A phenylalanine on a β-strand, with helices bearing charged and hydrophobic side chains nearby, marked the site on this target, a putative plasmid stability protein from Cyanophyceae. The binder was a nanobody, numbered here sequentially along its chain. All structures, and every gain, loss or lack of change in affinity, were computed rather than measured.

Target sequence: MSYSVFLAPAAERQLKKLPNKVKAQIVPILKTLTDDPHPSGSAKLKGAEDLWKIRKGAYRVIYQIQDKKLTILVVNIAHRRDVYKDKS

Starting nanobody: DVQLVESGGGLVQPGGSLRLSCAASESLDEFTNLAWYRQGPGEQRELVAVIGLFDTKKYADSVKGRFTISRDNAKNMVYLLMSNLRPEDTAVYYCNRYEGIPWGQGTQVTVSS

Computed backbone of the complex, before any changes:
């Protein structure tokens, strides 16, 4: 069963701003989500509407699983410190 | 924002085919989520097809198996190939970024016997 993966506008902008070396680390993780919405290292966000996170090095990917639509919506891709600080 | 201009609509008989085109004013890349929407008479706009990362595609149930979304990033184009058209496919079709907010003029598709 395959999931379609889409970037929310904020995540799209964040991905485009990453250095190419970092993109090369993040893009394979996003591709994994097409076949496995719960890959190793993923964790559910507390109280979330099917929001999940994956850590890769210093970066965090936050995504929503819409099982009925077979859709993964990536809502945030940021440096772990930047994700933390975005809430400030 | 990127300007998207739709074209390729027209009058077609049931069972016929059309290919809609969407020209972008700026470069598209593989990370841009692009979609076709439609709005029929007296109806709300609905998502028809979306093409996302890794050319993953999703379709509304009503068009699955009949419509195909594609893109050509080198030409800054997005397409919707519509086959086996039905009268209920009559609508103004819009191209936009997935959940984008300025809407273009759209292109009218009319399926009539």
């Amino acid at each position: 069963m395959s999931y379609s993966v889409f970037l929310a506008p904020a995540a799209e902008r964040q991905l485009k701003k990453l250095p190419n070396k970092v993109k090369a680390q993040i893009v394979p993780i996003l591709k994994t989500l097409t076949d496995d919405p719960h890959p190793s290292g993923s964790a559910k966000l507390k109280g979330a509407e099917d929001l999940w996170k994956i850590r890769k090095g210093a970066y965090r990917v936050i995504y929503q699983i819409q099982d009925k639509k077979l859709t993964i919506l990536v809502v945030n891709i940021a440096h772990r410190r930047d994700v933390y600080k975005d809430k400030s | 924002d990127v300007q998207l201009v739709e074209s390729g609509g027209g009058l077609v008989q049931p069972g016929g085919s059309l290919r809609l085109s969407c020209a972008a004013s700026e470069s598209l890349d593989e990370f841009t989520n692009l979609a076709w929407y439609r709005q029929g008479p007296g109806e709300q706009r609905e998502l028809v097809a979306v093409i996302g990362l890794f050319d993953t595609k999703k379709y509304a149930d009503s068009v699955k198996g009949r419509f195909t979304i594609s893109r050509d990033n080198a030409k800054n184009m997005v397409y919707l190939l519509m086959s086996n058209l039905r009268p209920e496919d009559t609508a103004v079709y819009y191209c936009n970024r997935y959940e984008g907010i300025p809407w273009g003029q759209g292109t009218q598709v009319t399926v009539s016997s």

The nanobody's CDR2 lay along the target strand at S4, V5 and F6, while CDR1 reached toward the helical residues E12, K16 and V27, and CDR3 met F6 and E12. Each variant carried substitutions in the nanobody and was compared with the current lead, initially the starting design.

## Variant 1: V50E and Y98L

Together, V50E and Y98L left predicted affinity about the same. In CDR2, glutamate packed on target F6 as valine had. In CDR3, leucine gave up the tyrosine's contact with F6 and only grazed target L7 and P9, suggesting that this aromatic pairing was dispensable in the starting design.

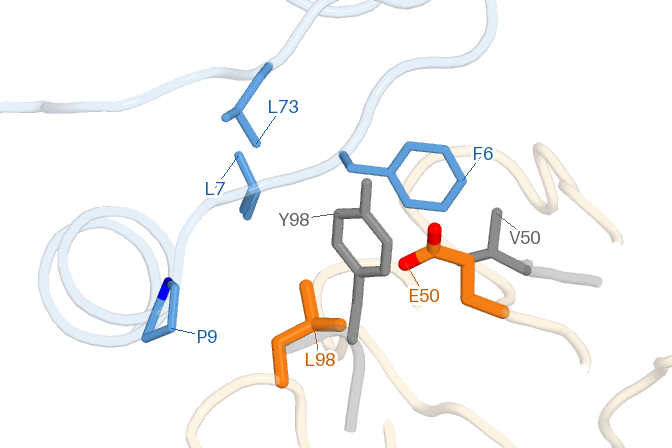
V50E and Y98L near target F6, L7, P9 and L73, with old side chains gray, new ones orange and target residues blue. In every panel, a dashed line is a polar contact in that particular model; the text counts only contacts that most of the models share.

## Variant 2: N33V and T56N

N33V with T56N was predicted to weaken binding. N33 in CDR1 had packed on target F6 and L7 and hydrogen-bonded to the L7 backbone, while T56 in CDR2 had bonded to the backbone of target V5. Valine's side chain cannot hydrogen-bond, a possible cause, but the variant could not be placed reliably on the target.

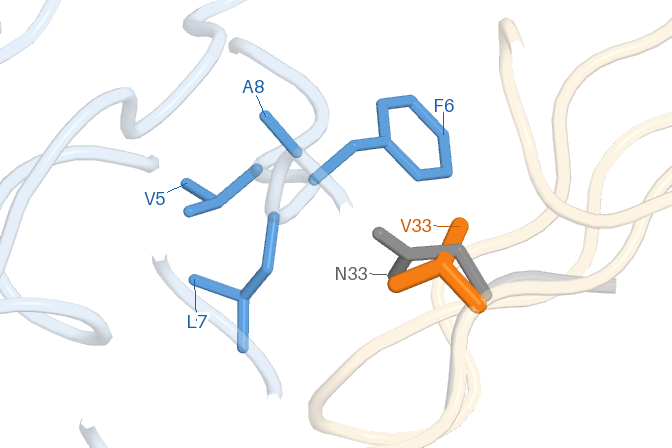
N33V beside target V5, F6, L7 and A8.

## Variant 3: N33L and T56Y

With N33L and T56Y, predicted affinity decreased. Leucine approximates asparagine's shape without its polar amide, and tyrosine is far bulkier than threonine. Either might have disturbed the bonds to the target strand, though the modelled complex was too uncertain to tell.

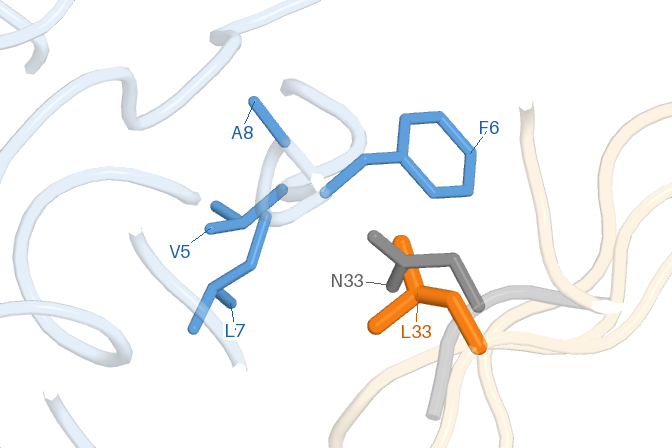
N33L beside target V5, F6, L7 and A8.

## Variant 4: N33R and F54Y

The variant carrying N33R and F54Y was predicted to bind more weakly. F54 in CDR2 had rested on target V27, L30 and K31. No dependable structure emerged, but position 33 was common to all three losses so far, hinting that it needed a compact polar side chain.

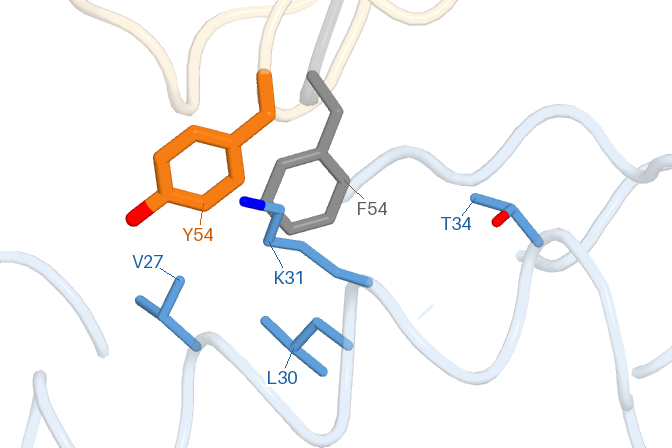
F54Y beside target V27, L30, K31 and T34.

## Variant 5: L53D

L53D alone decreased predicted affinity. This CDR2 leucine had packed on target L30 and formed a main-chain hydrogen bond with target V5. The new geometry was unresolved, but a carboxylate would plausibly be costly to bury in such hydrophobic surroundings.

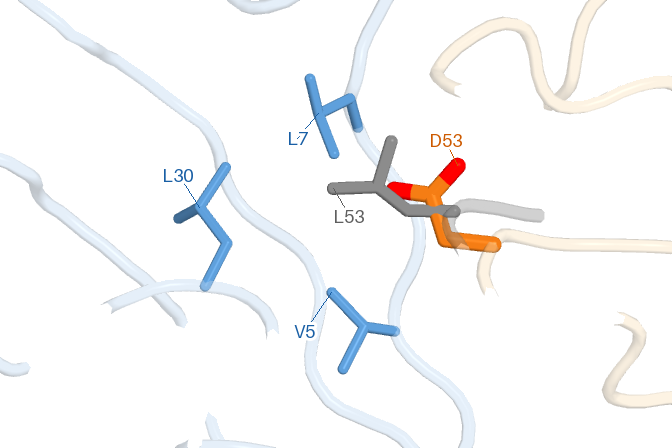
L53D near target V5, L7 and L30.

## Variant 6: D29N and T32S

D29N and T32S made little difference to predicted affinity. In CDR1, D29 had formed a salt bridge with target K16 while lying near the like charge of target E12, and T32 had hydrogen-bonded to both. The replacements made only faint contact, so attraction and repulsion may have been lost together.

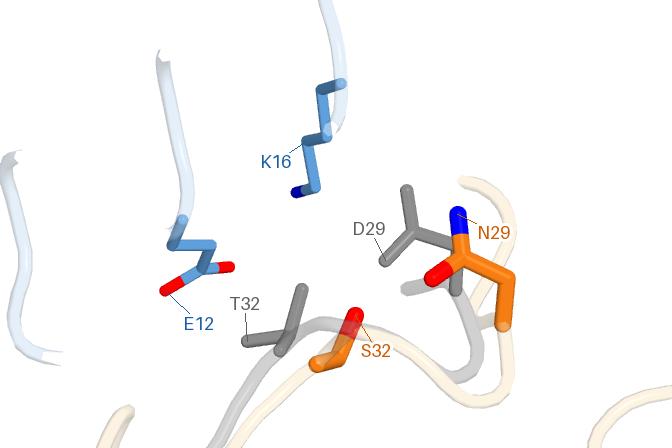
D29N and T32S facing target E12 and K16.

## Variant 7: T56L and K58Q

Predicted affinity held steady with T56L and K58Q. Leucine kept the packing on target S4 but lost the bond to the V5 backbone. Glutamine, further along CDR2, retained lysine's contacts and added hydrogen bonds to target S4, T71 and the L70 backbone. Gains and losses may have cancelled.

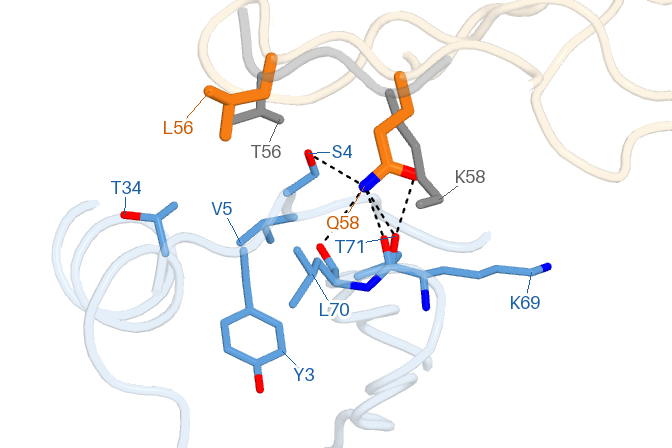
T56L and K58Q near target S4, V5, K69, L70 and T71.

## Variant 8: Y98D

Y98D was predicted to bind about as tightly as the current lead. It removed the ring that had packed on target F6, again suggesting that this contact contributed little at this stage, although the aspartate's position remained uncertain.

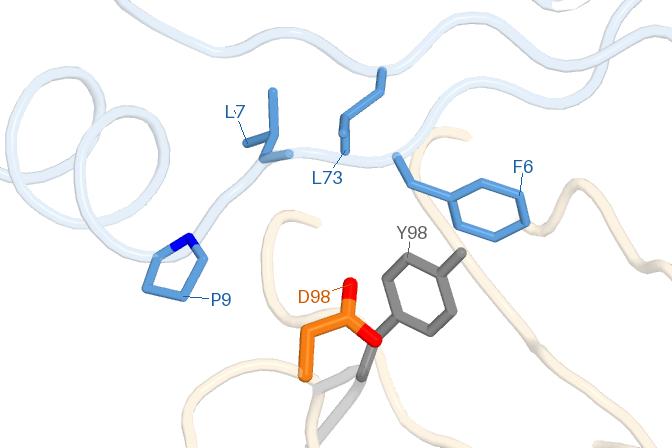
Y98D near target F6, L7, P9 and L73.

## Variant 9: D29H and L53K

Combining D29H and L53K was predicted to weaken binding. No reliable arrangement was obtained, and the two effects could not be separated. Still, lysine, like aspartate earlier, put a charge where leucine had met target L30, making it the likelier cause.

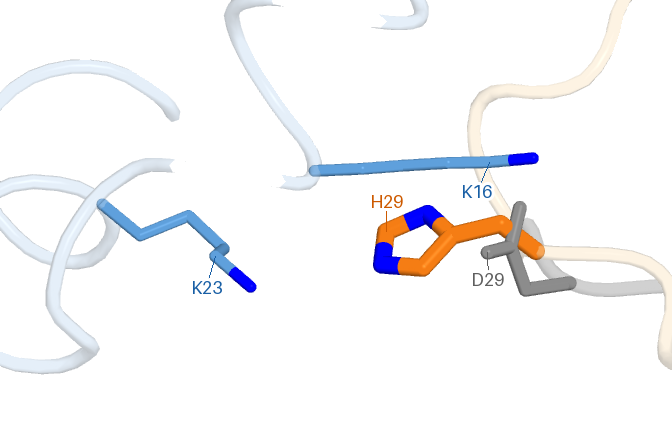
D29H near target K16 and K23.

## Variant 10: L53M and T56I

L53M and T56I left predicted affinity essentially unchanged. Their contacts could not be established, but methionine preserved the hydrophobic character of position 53, consistent with a need for nonpolar packing near target L30.

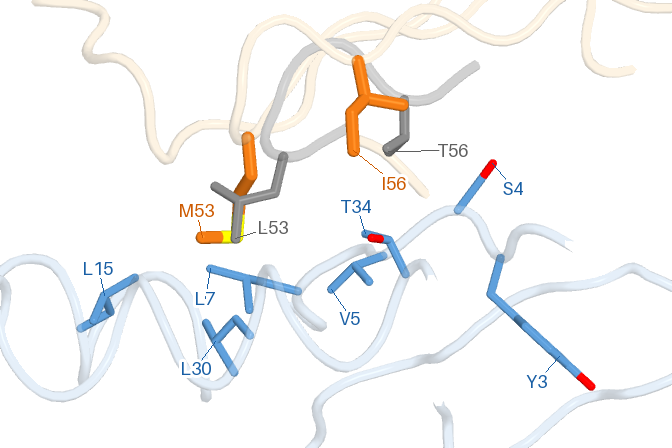
L53M and T56I near target S4, V5, L7 and L30.

## Variant 11: T32N

T32N had no appreciable effect on predicted affinity. Threonine had packed on target E12 and bonded to E12 and K16, whereas asparagine scarcely reached either. Those bonds apparently added little, perhaps because water could satisfy the same charged groups.

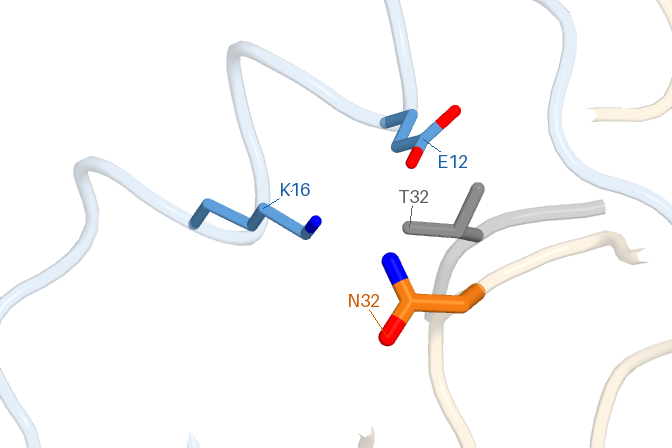
T32N facing target E12 and K16.

## Variant 12: T56S and K58N

T56S with K58N increased predicted affinity, and this variant became the current lead. Serine kept the hydrogen bond to the target's V5 backbone and extended its packing from S4 to V5 and F6. Asparagine stayed on F6 but lost lysine's bond to the target's K69 backbone. Smaller polar side chains may have let CDR2 settle closer to the strand, though neither substitution was tested alone.

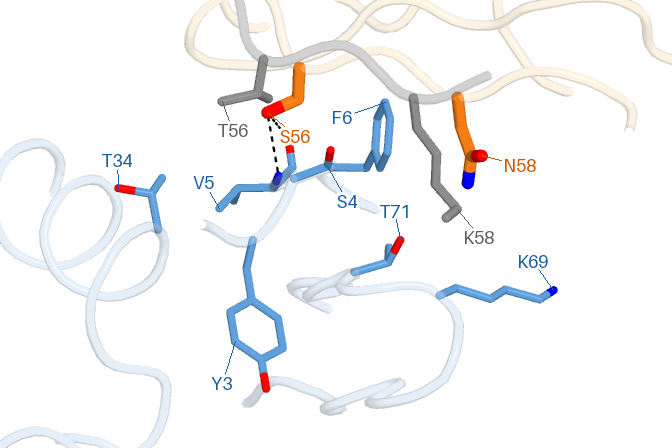
T56S and K58N near target S4, V5, F6, K69 and T71.

## Variant 13: G52A and S56G

Adding G52A and S56G brought no real change in predicted affinity. Alanine packed on target S4 and F6, where glycine had made little contact with the strand, while position 56 lost all steady contact. One CDR2 position may have compensated for the other, and the pair was not retained.

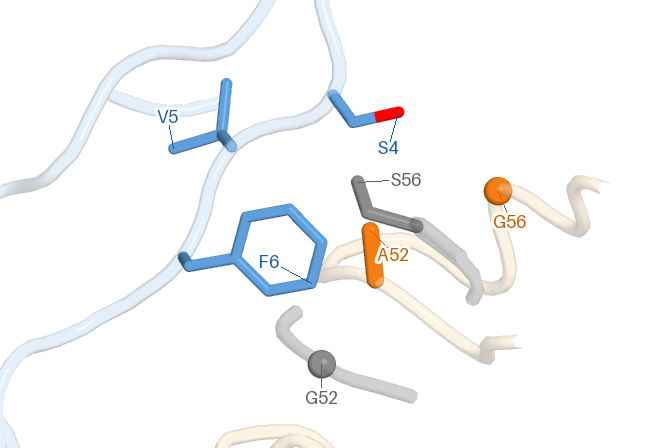
G52A and S56G along target S4, V5 and F6.

## Variant 14: N33T

N33T was predicted to strengthen binding and was carried forward. Threonine preserved the hydrogen bond to the target's L7 backbone and packed on F6, which asparagine no longer did in the current lead. The nanobody's R97 and Y98 also gained contacts with target P9 and L73, respectively. Threonine resembles valine in shape but has a hydroxyl, supporting the inference that this position needed both compactness and a hydrogen-bonding group.

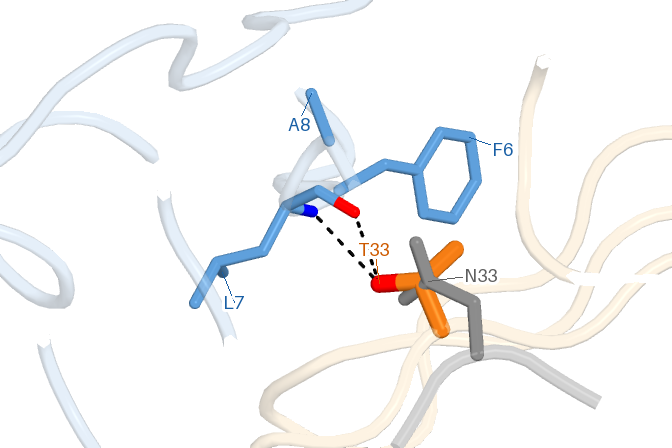
N33T beside target F6, L7 and A8.

## Variant 15: D29H and F54E

With D29H and F54E, the nanobody was predicted to bind more tightly, and both substitutions were kept. Histidine packed on target K16 and removed a negative charge from beside target E12. Glutamate traded phenylalanine's broad contact with target V5, V27, L30, K31 and T34 for packing and a salt bridge with K31 alone. The nanobody's E30 also paired with that lysine, and its F31 left target V27 and gained L7 and E12. Better charge matching may have outweighed the lost hydrophobic contact, but neither substitution could be credited individually.

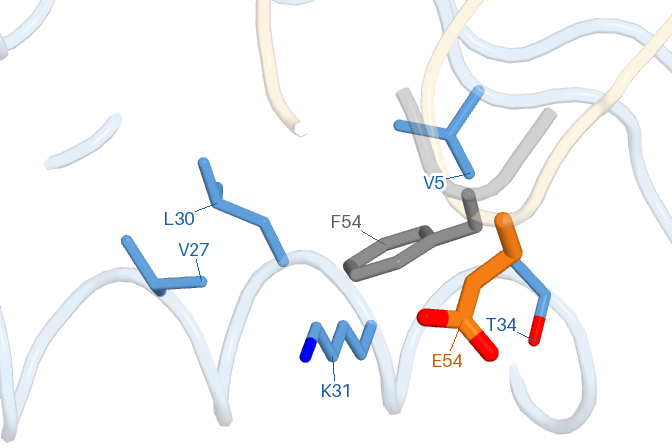
F54E near target V5, V27, L30, K31 and T34.

## Variant 16: S56L and Y98W

S56L and Y98W decreased predicted affinity. Leucine abandoned serine's strand contacts for target K31, while tryptophan added target F6 and P9 to the tyrosine's contact with L73. The nanobody shifted, breaking the salt bridge from its E30 to target K31 and drawing its F31 off target L7 and E12. The extra bulk may have displaced an otherwise good fit.

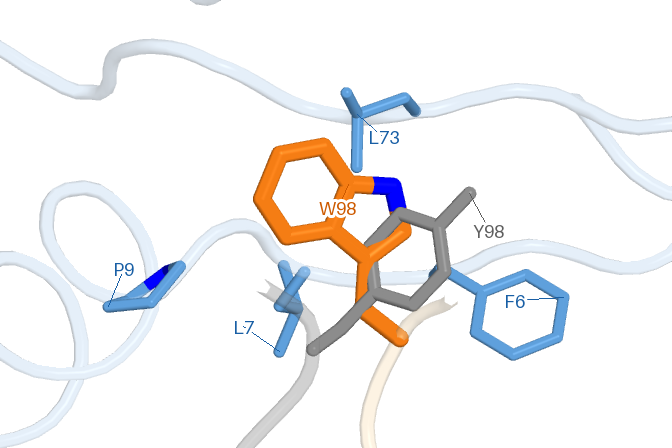
Y98W near target F6, L7, P9 and L73.

## Variant 17: Y98R

Y98R was predicted to weaken binding. Arginine lost the packing on target L73 and only brushed F6, and the nanobody's T33 and R97 lost packing on target L7 and P9, respectively. Position 98 had tolerated even aspartate in the starting design, so it may have mattered more once tyrosine reached L73, or a positive charge may have been particularly unsuitable.

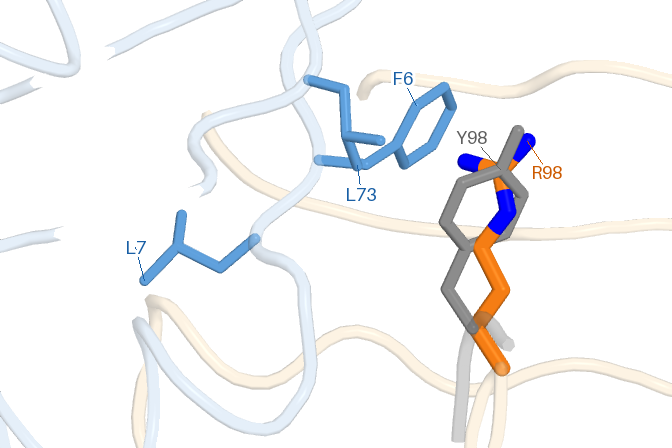
Y98R near target F6, L7 and L73.

## Variant 18: T32S and E99L

Predicted affinity increased with T32S and E99L, and both were retained. Serine kept the hydrogen bond to target E12 without threonine's packing. In CDR3, leucine packed on target L73, which glutamate had hardly touched, and neighboring Y98 regained target F6, although S56 lost its bond to the target's V5 backbone. Better hydrophobic coverage was a plausible explanation, but E99L was never tested alone.

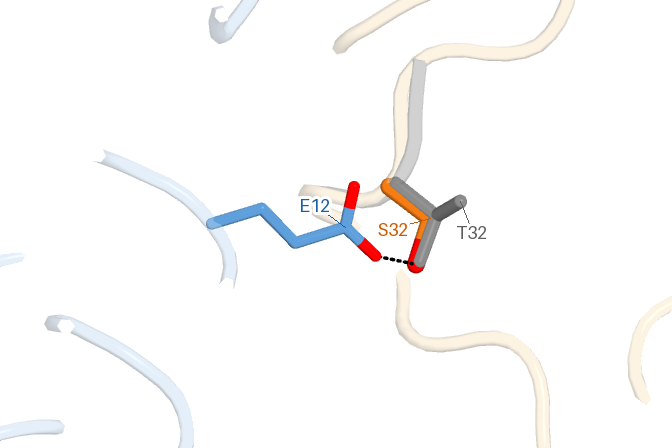
T32S facing target E12.

## What the target favored

The last variant was the best overall, with a confidently modelled interface and a large increase in predicted affinity over the start. It carried D29H, T32S, N33T, F54E, T56S, K58N and E99L.

Final nanobody: DVQLVESGGGLVQPGGSLRLSCAASESLHEFSTLAWYRQGPGEQRELVAVIGLEDSKNYADSVKGRFTISRDNAKNMVYLLMSNLRPEDTAVYYCNRYLGIPWGQGTQVTVSS

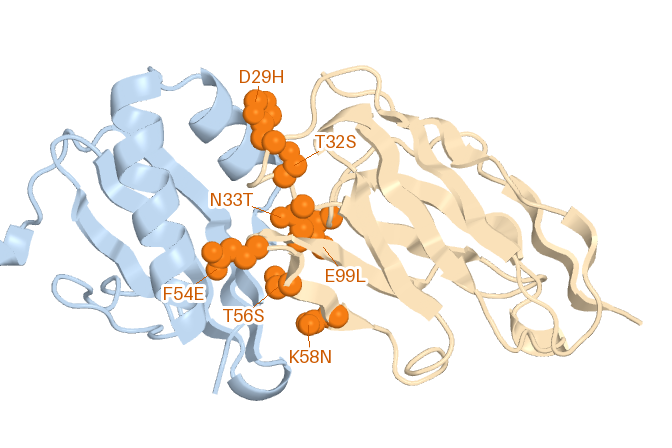
The final complex, with the target pale blue, the nanobody pale orange and side chains that differ from the start as orange spheres.

The predictions favored a binder that surrounded target F6, here with T33, V50, N58 and Y98, while hydrogen-bonding to the strand backbone on either side. That called for threonine at nanobody position 33, bonded to target L7, and a hydrophobic residue at 53, whose main chain paired with target V5. Small polar residues suited 56 and 58 as a pair, and tyrosine and leucine at 98 and 99 covered target L73.

Against the helices, the nanobody's F31 supplied broad packing, H29 lay on target K16, and the acidic E30 and E54 met target K31, although only E30 kept its salt bridge in the final model. Position 32 accepted several small polar residues. The predictions argued against a charge at 53, a large or purely nonpolar side chain at 33 and, once the interface had developed, arginine at 98 or added bulk at 56 and 98 together.